# Nanobody variants against a Marinobacter YqcC-like protein

The target is a YqcC-like domain-containing protein from Marinobacter.

Target sequence: MRDGHDTLGHTYQVADRLLAIEIQLRQMNCWQSEPLAAEKYLSREPFCLDTMSFEQWLQFVLLARLKQLVEDDQPLPMVSGVAPMAEEHYRSGSGPGQALIRELAALDELLGAKPG

Starting nanobody, with residues numbered sequentially along each chain: DVQLVESGGGLVQAGGSLRLSCAASGFDFSDYVMRWGRQAPGKGREWVSGITKDGGAKAYASSVKGRFTISRDNAKNTLYLQMNNLKPEDTALYYCARRDFIIAFPTYWGQGTQVTVSS

All structures and changes in binding described here come from computation, not measurement.

(1) The triple swap p.Tyr32Gln/p.Ile103Gln/p.Ala104Phe is predicted to impair binding, so the starting nanobody remains the running best. There, Tyr32 in CDR1 lies against the target's Arg65 and hydrogen-bonds to it. In CDR3, Ile103 grazes target Phe47 and Ser80, and Ala104 rests on target Met78. The variant cannot be placed reliably, leaving lost aromatic packing at 32 and crowding at 104 as possible causes.

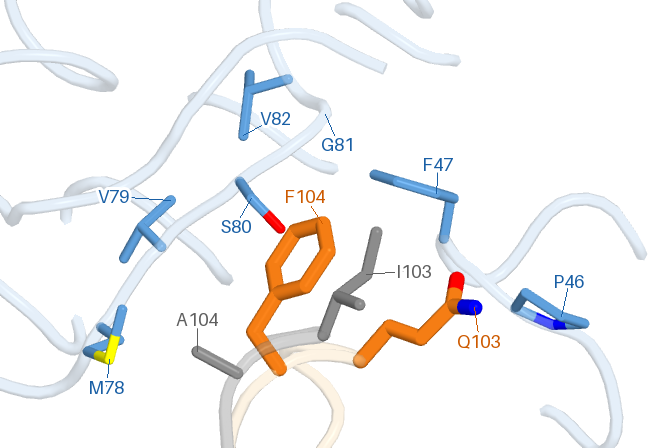
The p.Ile103Gln/p.Ala104Phe swaps, with old side chains gray, new ones orange and target residues, including Phe47, Met78 and Ser80, blue. Only one of the repeated predictions is pictured each time, with dashes for its possible hydrogen bonds; the description keeps to bonds found in a majority of the models.

(2) Predicted binding is weaker with p.Asp31Glu/p.Val33Phe/p.Phe105Leu. In the running best, CDR1 Asp31 forms a salt bridge with target Arg65 and a hydrogen bond with target Gln68. Binder Val33 brushes target Tyr41 and Leu42, while binder Phe105 has no lasting partner. Glutamate keeps the charge but may overreach, and phenylalanine may overfill position 33, although no dependable model shows either.

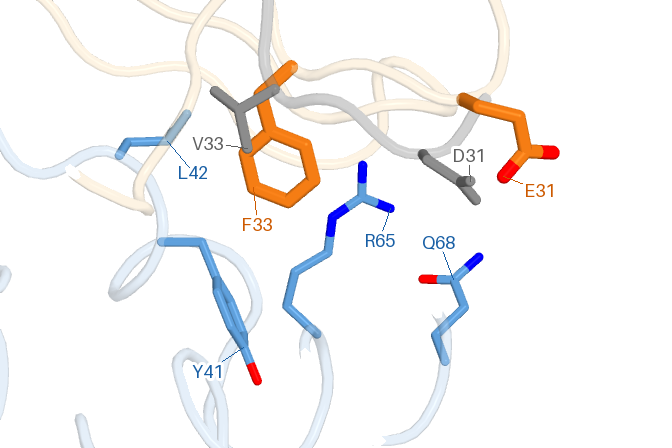
The p.Asp31Glu/p.Val33Phe swaps beside target Tyr41, Leu42, Arg65 and Gln68.

(3) The CDR3 pair p.Ile103Leu/p.Phe105Ser brings a predicted gain and becomes the running best. Leu103 settles against target Phe47 and Gly81, where isoleucine made only glancing contact, and Ser105 lightly meets target Met78. Moving the side-chain branch farther from the backbone may improve the fit at 103, but shedding an idle aromatic ring could also contribute.

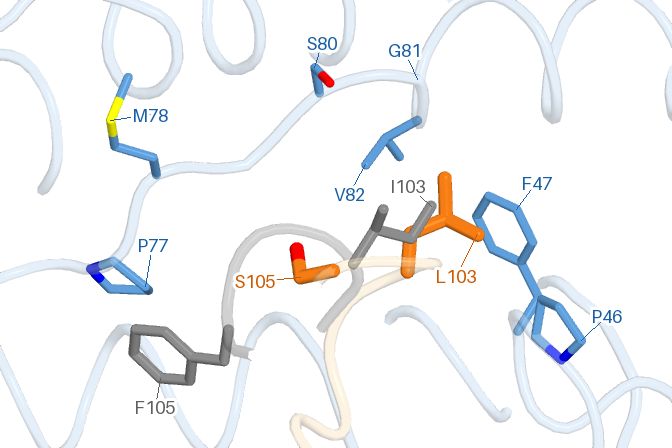
The p.Ile103Leu/p.Phe105Ser swaps near target Phe47, Met78 and Gly81.

(4) For p.Arg99Asn/p.Leu103Tyr the predicted effect is negative, and design 3 stands. In that design, CDR3 Arg99 skims the target loop from Arg44 to Pro46. Asparagine gives up both reach and charge, while tyrosine puts a larger ring where leucine fitted against target Phe47. Either could matter, but the variant's position is too uncertain to tell.

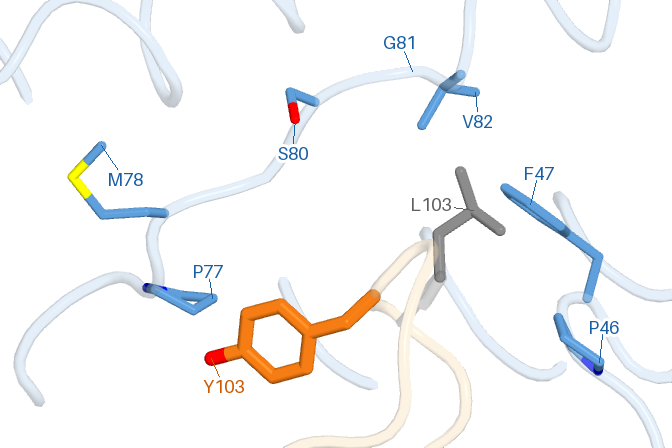
The p.Leu103Tyr swap with target Pro46, Phe47 and Gly81.

(5) A large predicted loss follows p.Arg35Tyr/p.Phe101Asp/p.Leu103Val. In the running best, CDR3 Phe101 leans on the helical target residues Val61 and Arg65, and its backbone hydrogen-bonds to target Trp57. Binder Arg35 has no persistent contact. No trustworthy complex emerges, but putting a carboxylate against a nonpolar surface is plausibly costly, and the shorter Val103 may fall short of target Phe47.

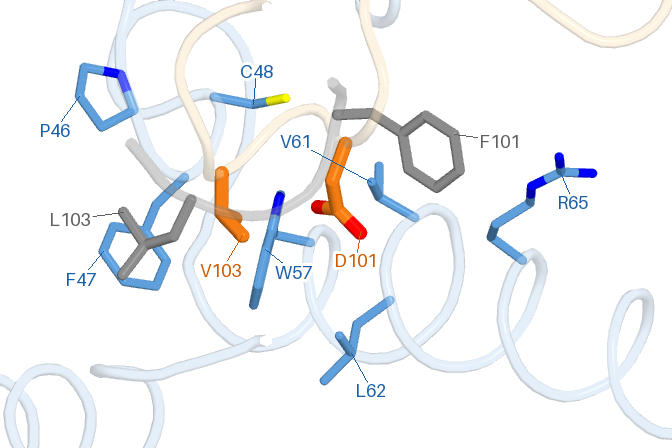
The p.Phe101Asp/p.Leu103Val swaps, overlaid on the earlier design's pose, with target Phe47, Trp57, Val61 and Arg65.

(6) The combination p.Phe101Leu/p.Leu103Ser is expected to enhance affinity, and both swaps are carried forward. Leu101 keeps the backbone bond to target Trp57 and nestles among target Tyr41, Cys48 and Val61. Binder Asp31 gains packing against target Arg65, which Phe101 formerly touched. Since Ser103 gives up leucine's contacts, a better fit at 101 is an appealing explanation, though neither swap is tested alone.

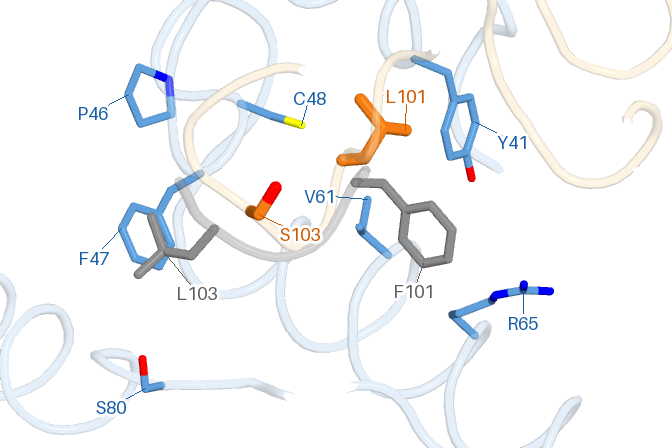
The p.Phe101Leu/p.Leu103Ser swaps among target Tyr41, Phe47, Cys48 and Val61.

(7) Relative to design 6, p.Asp31Glu/p.Leu101Ile is predicted to impair binding severely. Both swaps look conservative, yet one lengthens the salt-bridge partner of target Arg65 and the other reshapes the side chain lodged among target Tyr41, Cys48 and Val61. The variant finds no convincing orientation. At least one of these sites seems to need a particular shape as well as the same chemistry.

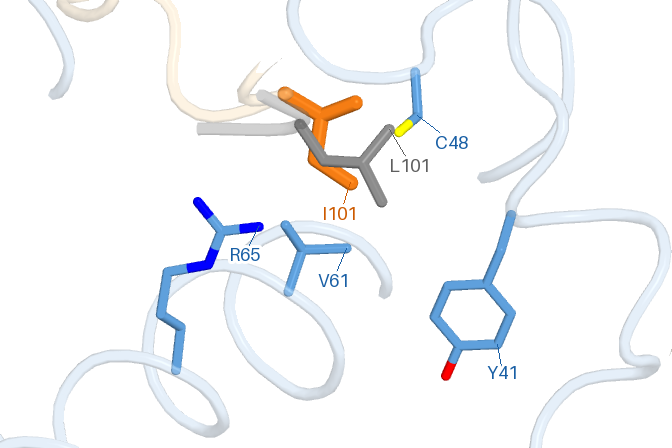
The p.Leu101Ile swap with target Tyr41, Cys48, Val61 and Arg65.

(8) With p.Ala59Trp/p.Arg99Tyr, predicted binding is much weaker. In design 6, Arg99 hydrogen-bonds to the backbone of target Ser43 and Glu45, and CDR2 Ala59 just reaches target Leu42. Tyrosine cannot reproduce arginine's spread of hydrogen-bond donors, and tryptophan may be too bulky at 59. Both are inferences, because the new contacts remain unresolved.

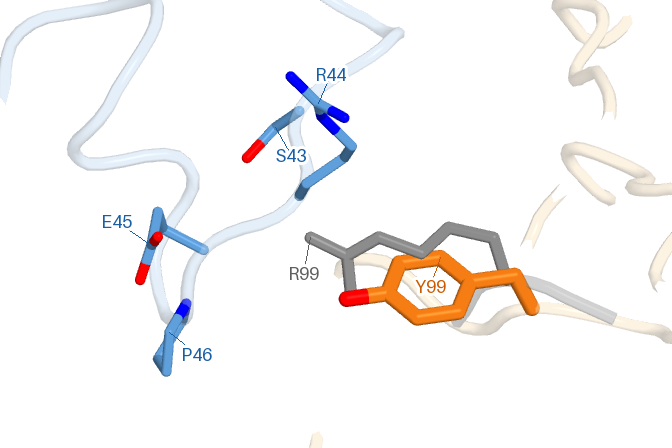
The p.Arg99Tyr swap beside target Ser43, Arg44, Glu45 and Pro46.

(9) The predicted effect of p.Arg99Thr/p.Ile102Leu/p.Ala104Tyr is strongly negative. Thr99 loses the bonds to the target loop. Ile102 sat against target Leu62, Arg65 and Val79, whereas Leu102 meets target Val61 and Leu62. Tyr104 spreads over target Phe47, Ser80 and Gly81, replacing alanine's faint touch on target Pro46. The added aromatic packing does not rescue the design, perhaps because the lost hydrogen bonds matter more.

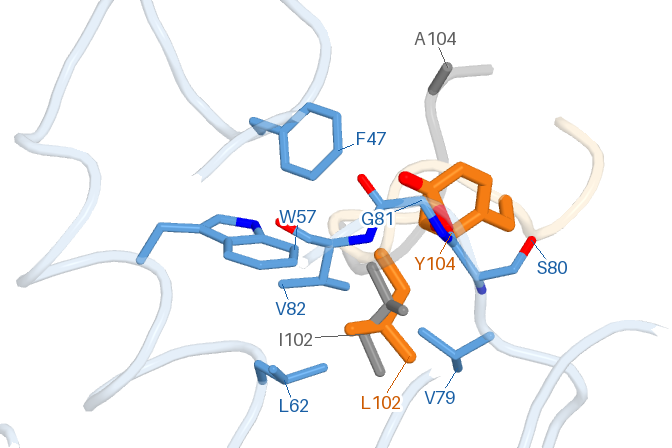
The p.Ile102Leu/p.Ala104Tyr swaps near target Phe47, Leu62, Val79 and Ser80.

(10) The pair p.Asp31Glu/p.Ala57Ile is expected to reduce affinity sharply. Ala57 in CDR2 fits against the helical target residues Ala38 and Glu39, where isoleucine may lack room, though the variant yields no reliable geometry. Every design with Glu31 has fared poorly, which suggests that the salt bridge to target Arg65 suits aspartate, but other swaps always accompany it.

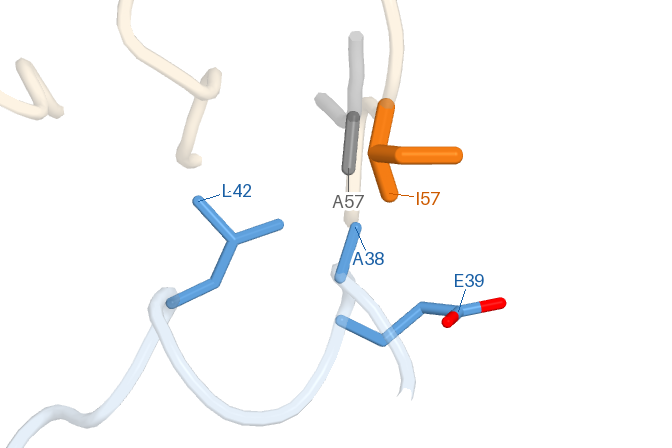
The p.Ala57Ile swap with target Ala38, Glu39 and Leu42.

(11) Introducing p.Tyr32His/p.Val33Leu/p.Ile102Gln gives a large predicted loss. The two CDR1 residues make only marginal contact in the running best, while Ile102 is seated against target Leu62, Arg65 and Val79. A polar amide would probably suit that largely nonpolar patch poorly, but how this variant sits is unclear.

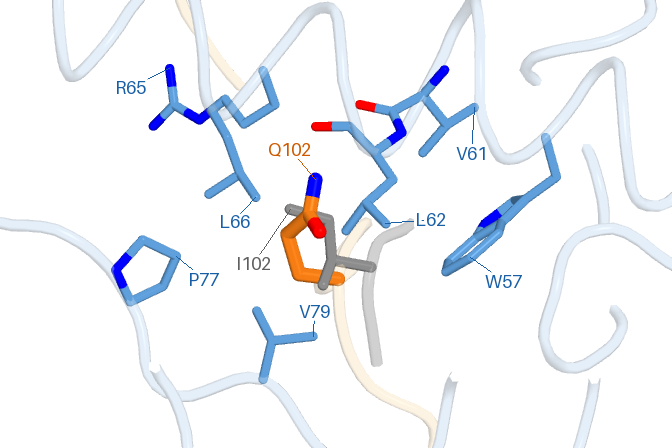
The p.Ile102Gln swap, overlaid on the earlier design's pose, with target Leu62, Arg65 and Val79.

(12) Predicted binding is far weaker for p.Thr52Asn/p.Lys58Thr/p.Arg99Lys. In CDR2 of the running best, Thr52 presses on target Leu42 and Lys58 grazes it. Asparagine lacks threonine's methyl group, and lysine at 99 keeps the charge without the guanidinium group that can bridge backbone carbonyls. No credible arrangement is available to confirm either cost.

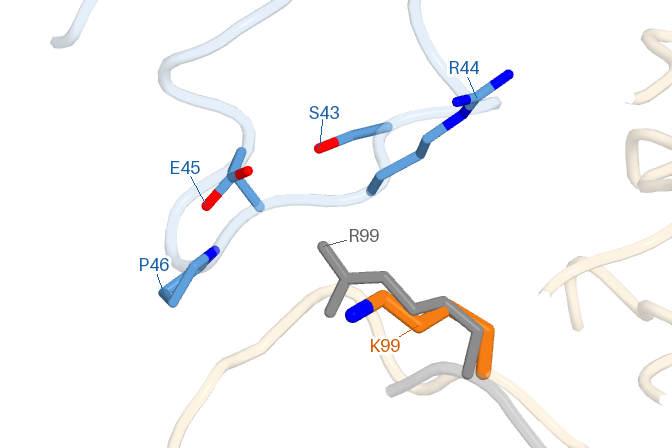
The p.Arg99Lys swap beside the target loop from Ser43 to Pro46.

(13) The swaps p.Thr52Ile/p.Ala104Val are predicted to impair binding. Ile52 retains contact with target Leu42 and adds target Tyr41, while Val104 lies against target Phe47 instead of skimming target Pro46. The contacts look richer and so do not explain the result.

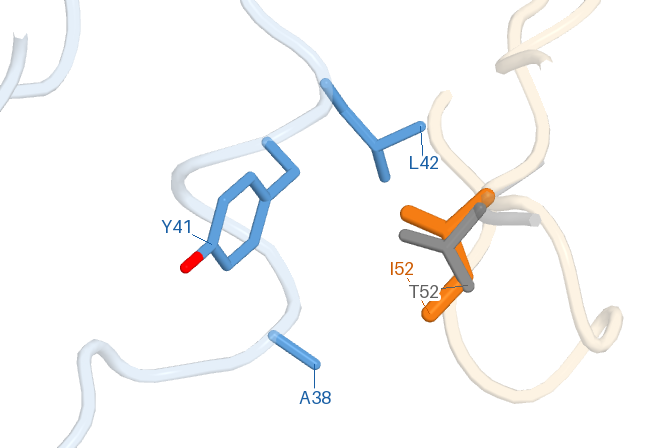
The p.Thr52Ile swap with target Ala38, Tyr41 and Leu42.

(14) A predicted loss accompanies p.Thr52Asn/p.Arg99Lys, leaving design 6 as the running best. Asn52 only brushes target Ala38 and Leu42, and Lys99 fails to hold the target loop, so two contacts loosen together. Design 12 differs only by p.Lys58Thr and fares worse, suggesting that this swap carries its own cost in this background.

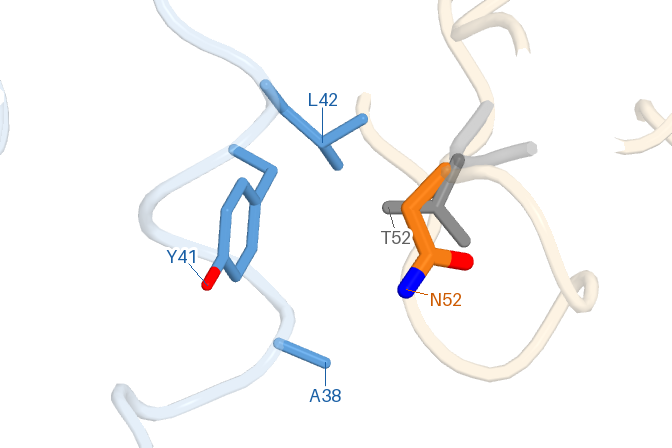
The p.Thr52Asn swap with target Ala38, Tyr41 and Leu42.

(15) The set p.Gly56Ser/p.Ala59Asp/p.Ile102Leu is predicted to improve binding and becomes the running best. Leu102 keeps target Leu62 and Arg65 and exchanges the target's loop residue Val79 for its helical Val61. In CDR2, Ser56 gains a light touch on target Ala38, and Asp59 stays as marginal to target Leu42 as alanine was. Closer packing along the helix may help, but the CDR2 swaps could share the credit, and Leu102 was not enough to save design 9.

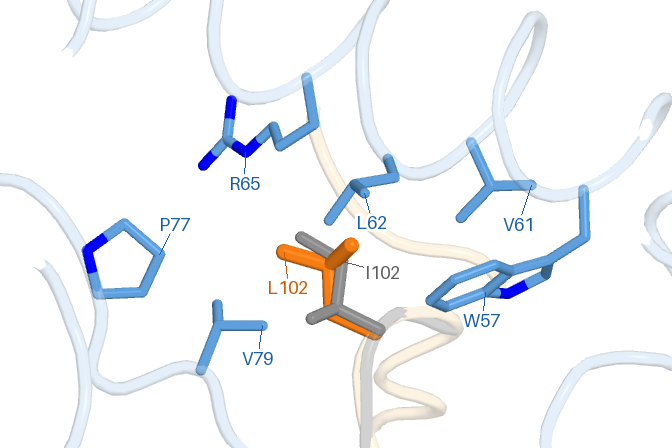
The p.Ile102Leu swap among target Val61, Leu62, Arg65 and Val79.

(16) Compared with design 15, p.Val33Gly/p.Gly50Trp/p.Leu101Thr is expected to reduce affinity greatly. Binder Val33 and Gly50 both border target Leu42, and the swaps strip one side chain while adding a very large one. Threonine is also smaller and more polar than the leucine held by target Tyr41, Cys48 and Val61. With no secure placement for the variant, crowding and underfilling are both possible.

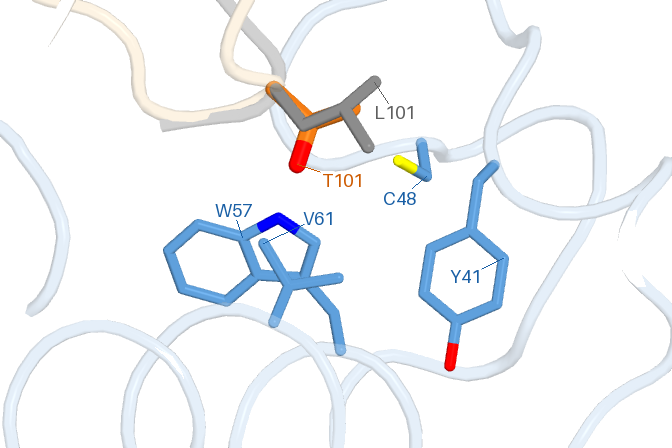
The p.Leu101Thr swap with target Tyr41, Cys48, Trp57 and Val61.

(17) For p.Val33Asn/p.Thr52Asn the predicted effect is strongly negative. Asn33 gains a hydrogen bond to the backbone of target Tyr41, and binder Ala57 gains contact with target Leu42, but Asn52 loses threonine's packing on that leucine. The new bond may not repay the cost of drawing polar amides out of water beside a hydrophobic side chain.

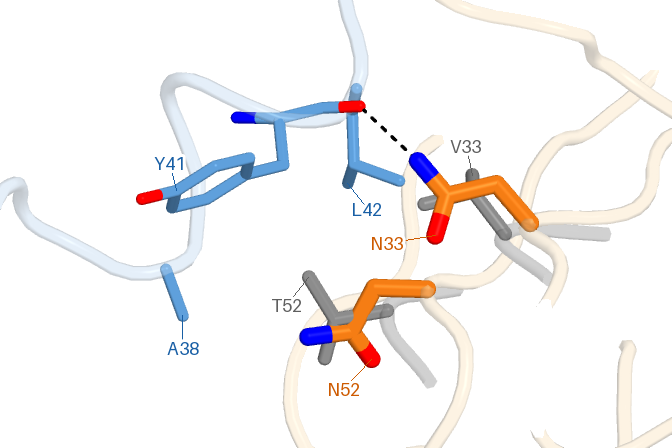
The p.Val33Asn/p.Thr52Asn swaps near target Ala38, Tyr41 and Leu42.

(18) The combination p.Tyr32Trp/p.Arg35Tyr/p.Leu102Gln produces a large predicted loss. In CDR1, faint contacts become firmer: Trp32 lies on target Arg65, and Tyr35 hydrogen-bonds to the backbone of target Ser43. Gln102, however, leaves the helix for target Val79 and Ser80, bonding to the latter's backbone, and binder Leu101 loses target Val61. Together with design 11, this suggests that position 102 needs a nonpolar side chain.

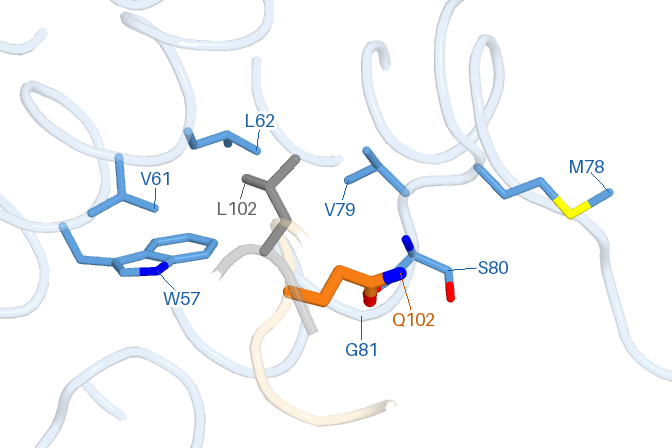
The p.Leu102Gln swap with target Val61, Leu62, Val79 and Ser80.

(19) With p.Thr52Asn/p.Ala57Gly, predicted binding is weaker. Asn52 again eases away from target Leu42, and Gly57 only skims target Ala38 and Glu39, where alanine sat snugly. Binder Val33 gains packing on target Tyr41, apparently too little to compensate. Each swap removes a methyl group that may help CDR2 fit this helix.

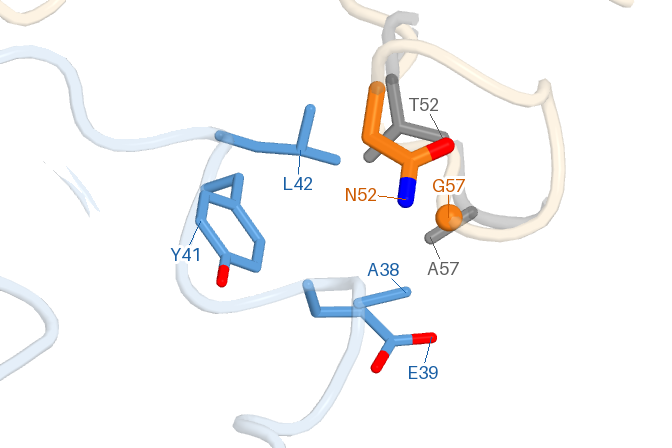
The p.Thr52Asn/p.Ala57Gly swaps beside target Ala38, Glu39, Tyr41 and Leu42.

Design 15 is the best overall. It carries p.Gly56Ser/p.Ala59Asp/p.Phe101Leu/p.Ile102Leu/p.Ile103Ser/p.Phe105Ser, its predicted binding is far stronger than the starting nanobody's, and its interface is modelled with moderate confidence.

Final sequence: DVQLVESGGGLVQAGGSLRLSCAASGFDFSDYVMRWGRQAPGKGREWVSGITKDGSAKDYASSVKGRFTISRDNAKNTLYLQMNNLKPEDTALYYCARRDLLSASPTYWGQGTQVTVSS

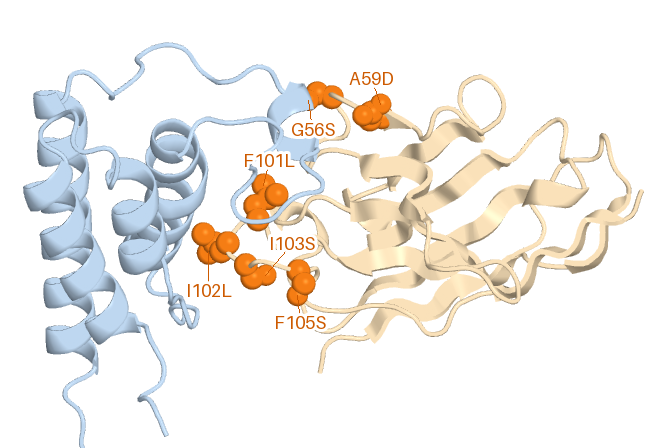
The whole final complex, with the target pale blue, the binder pale orange and side chains that differ from the start as orange spheres.

The predictions favor a binder with a nonpolar center in CDR3. Leu101 fits among target Tyr41, Cys48 and Val61 and bonds through its backbone to target Trp57, while Leu102 covers target Val61, Leu62 and Arg65. Polar contacts flank this center: an aspartate at binder position 31 pairs with target Arg65, and an arginine at 99 reaches the backbone of target Ser43 and Glu45. Small binder side chains suit the remaining surfaces, with Thr52 on target Leu42, Ala57 on target Ala38 and Glu39, and Ala104 on target Pro46. Framework Trp47, never varied, rests on target Arg44, and serine is accepted at binder positions 103 and 105.

The predictions disfavor polar or beta-branched residues at binder position 101, glutamine at 102, glutamate at 31, asparagine at 52, added bulk at 57 or 104, and every replacement tried for Arg99, including lysine. Because the swaps come in groups, these preferences are inferred from patterns across designs. They favor preserving the leucine packing and its polar anchors over adding new contacts at their expense.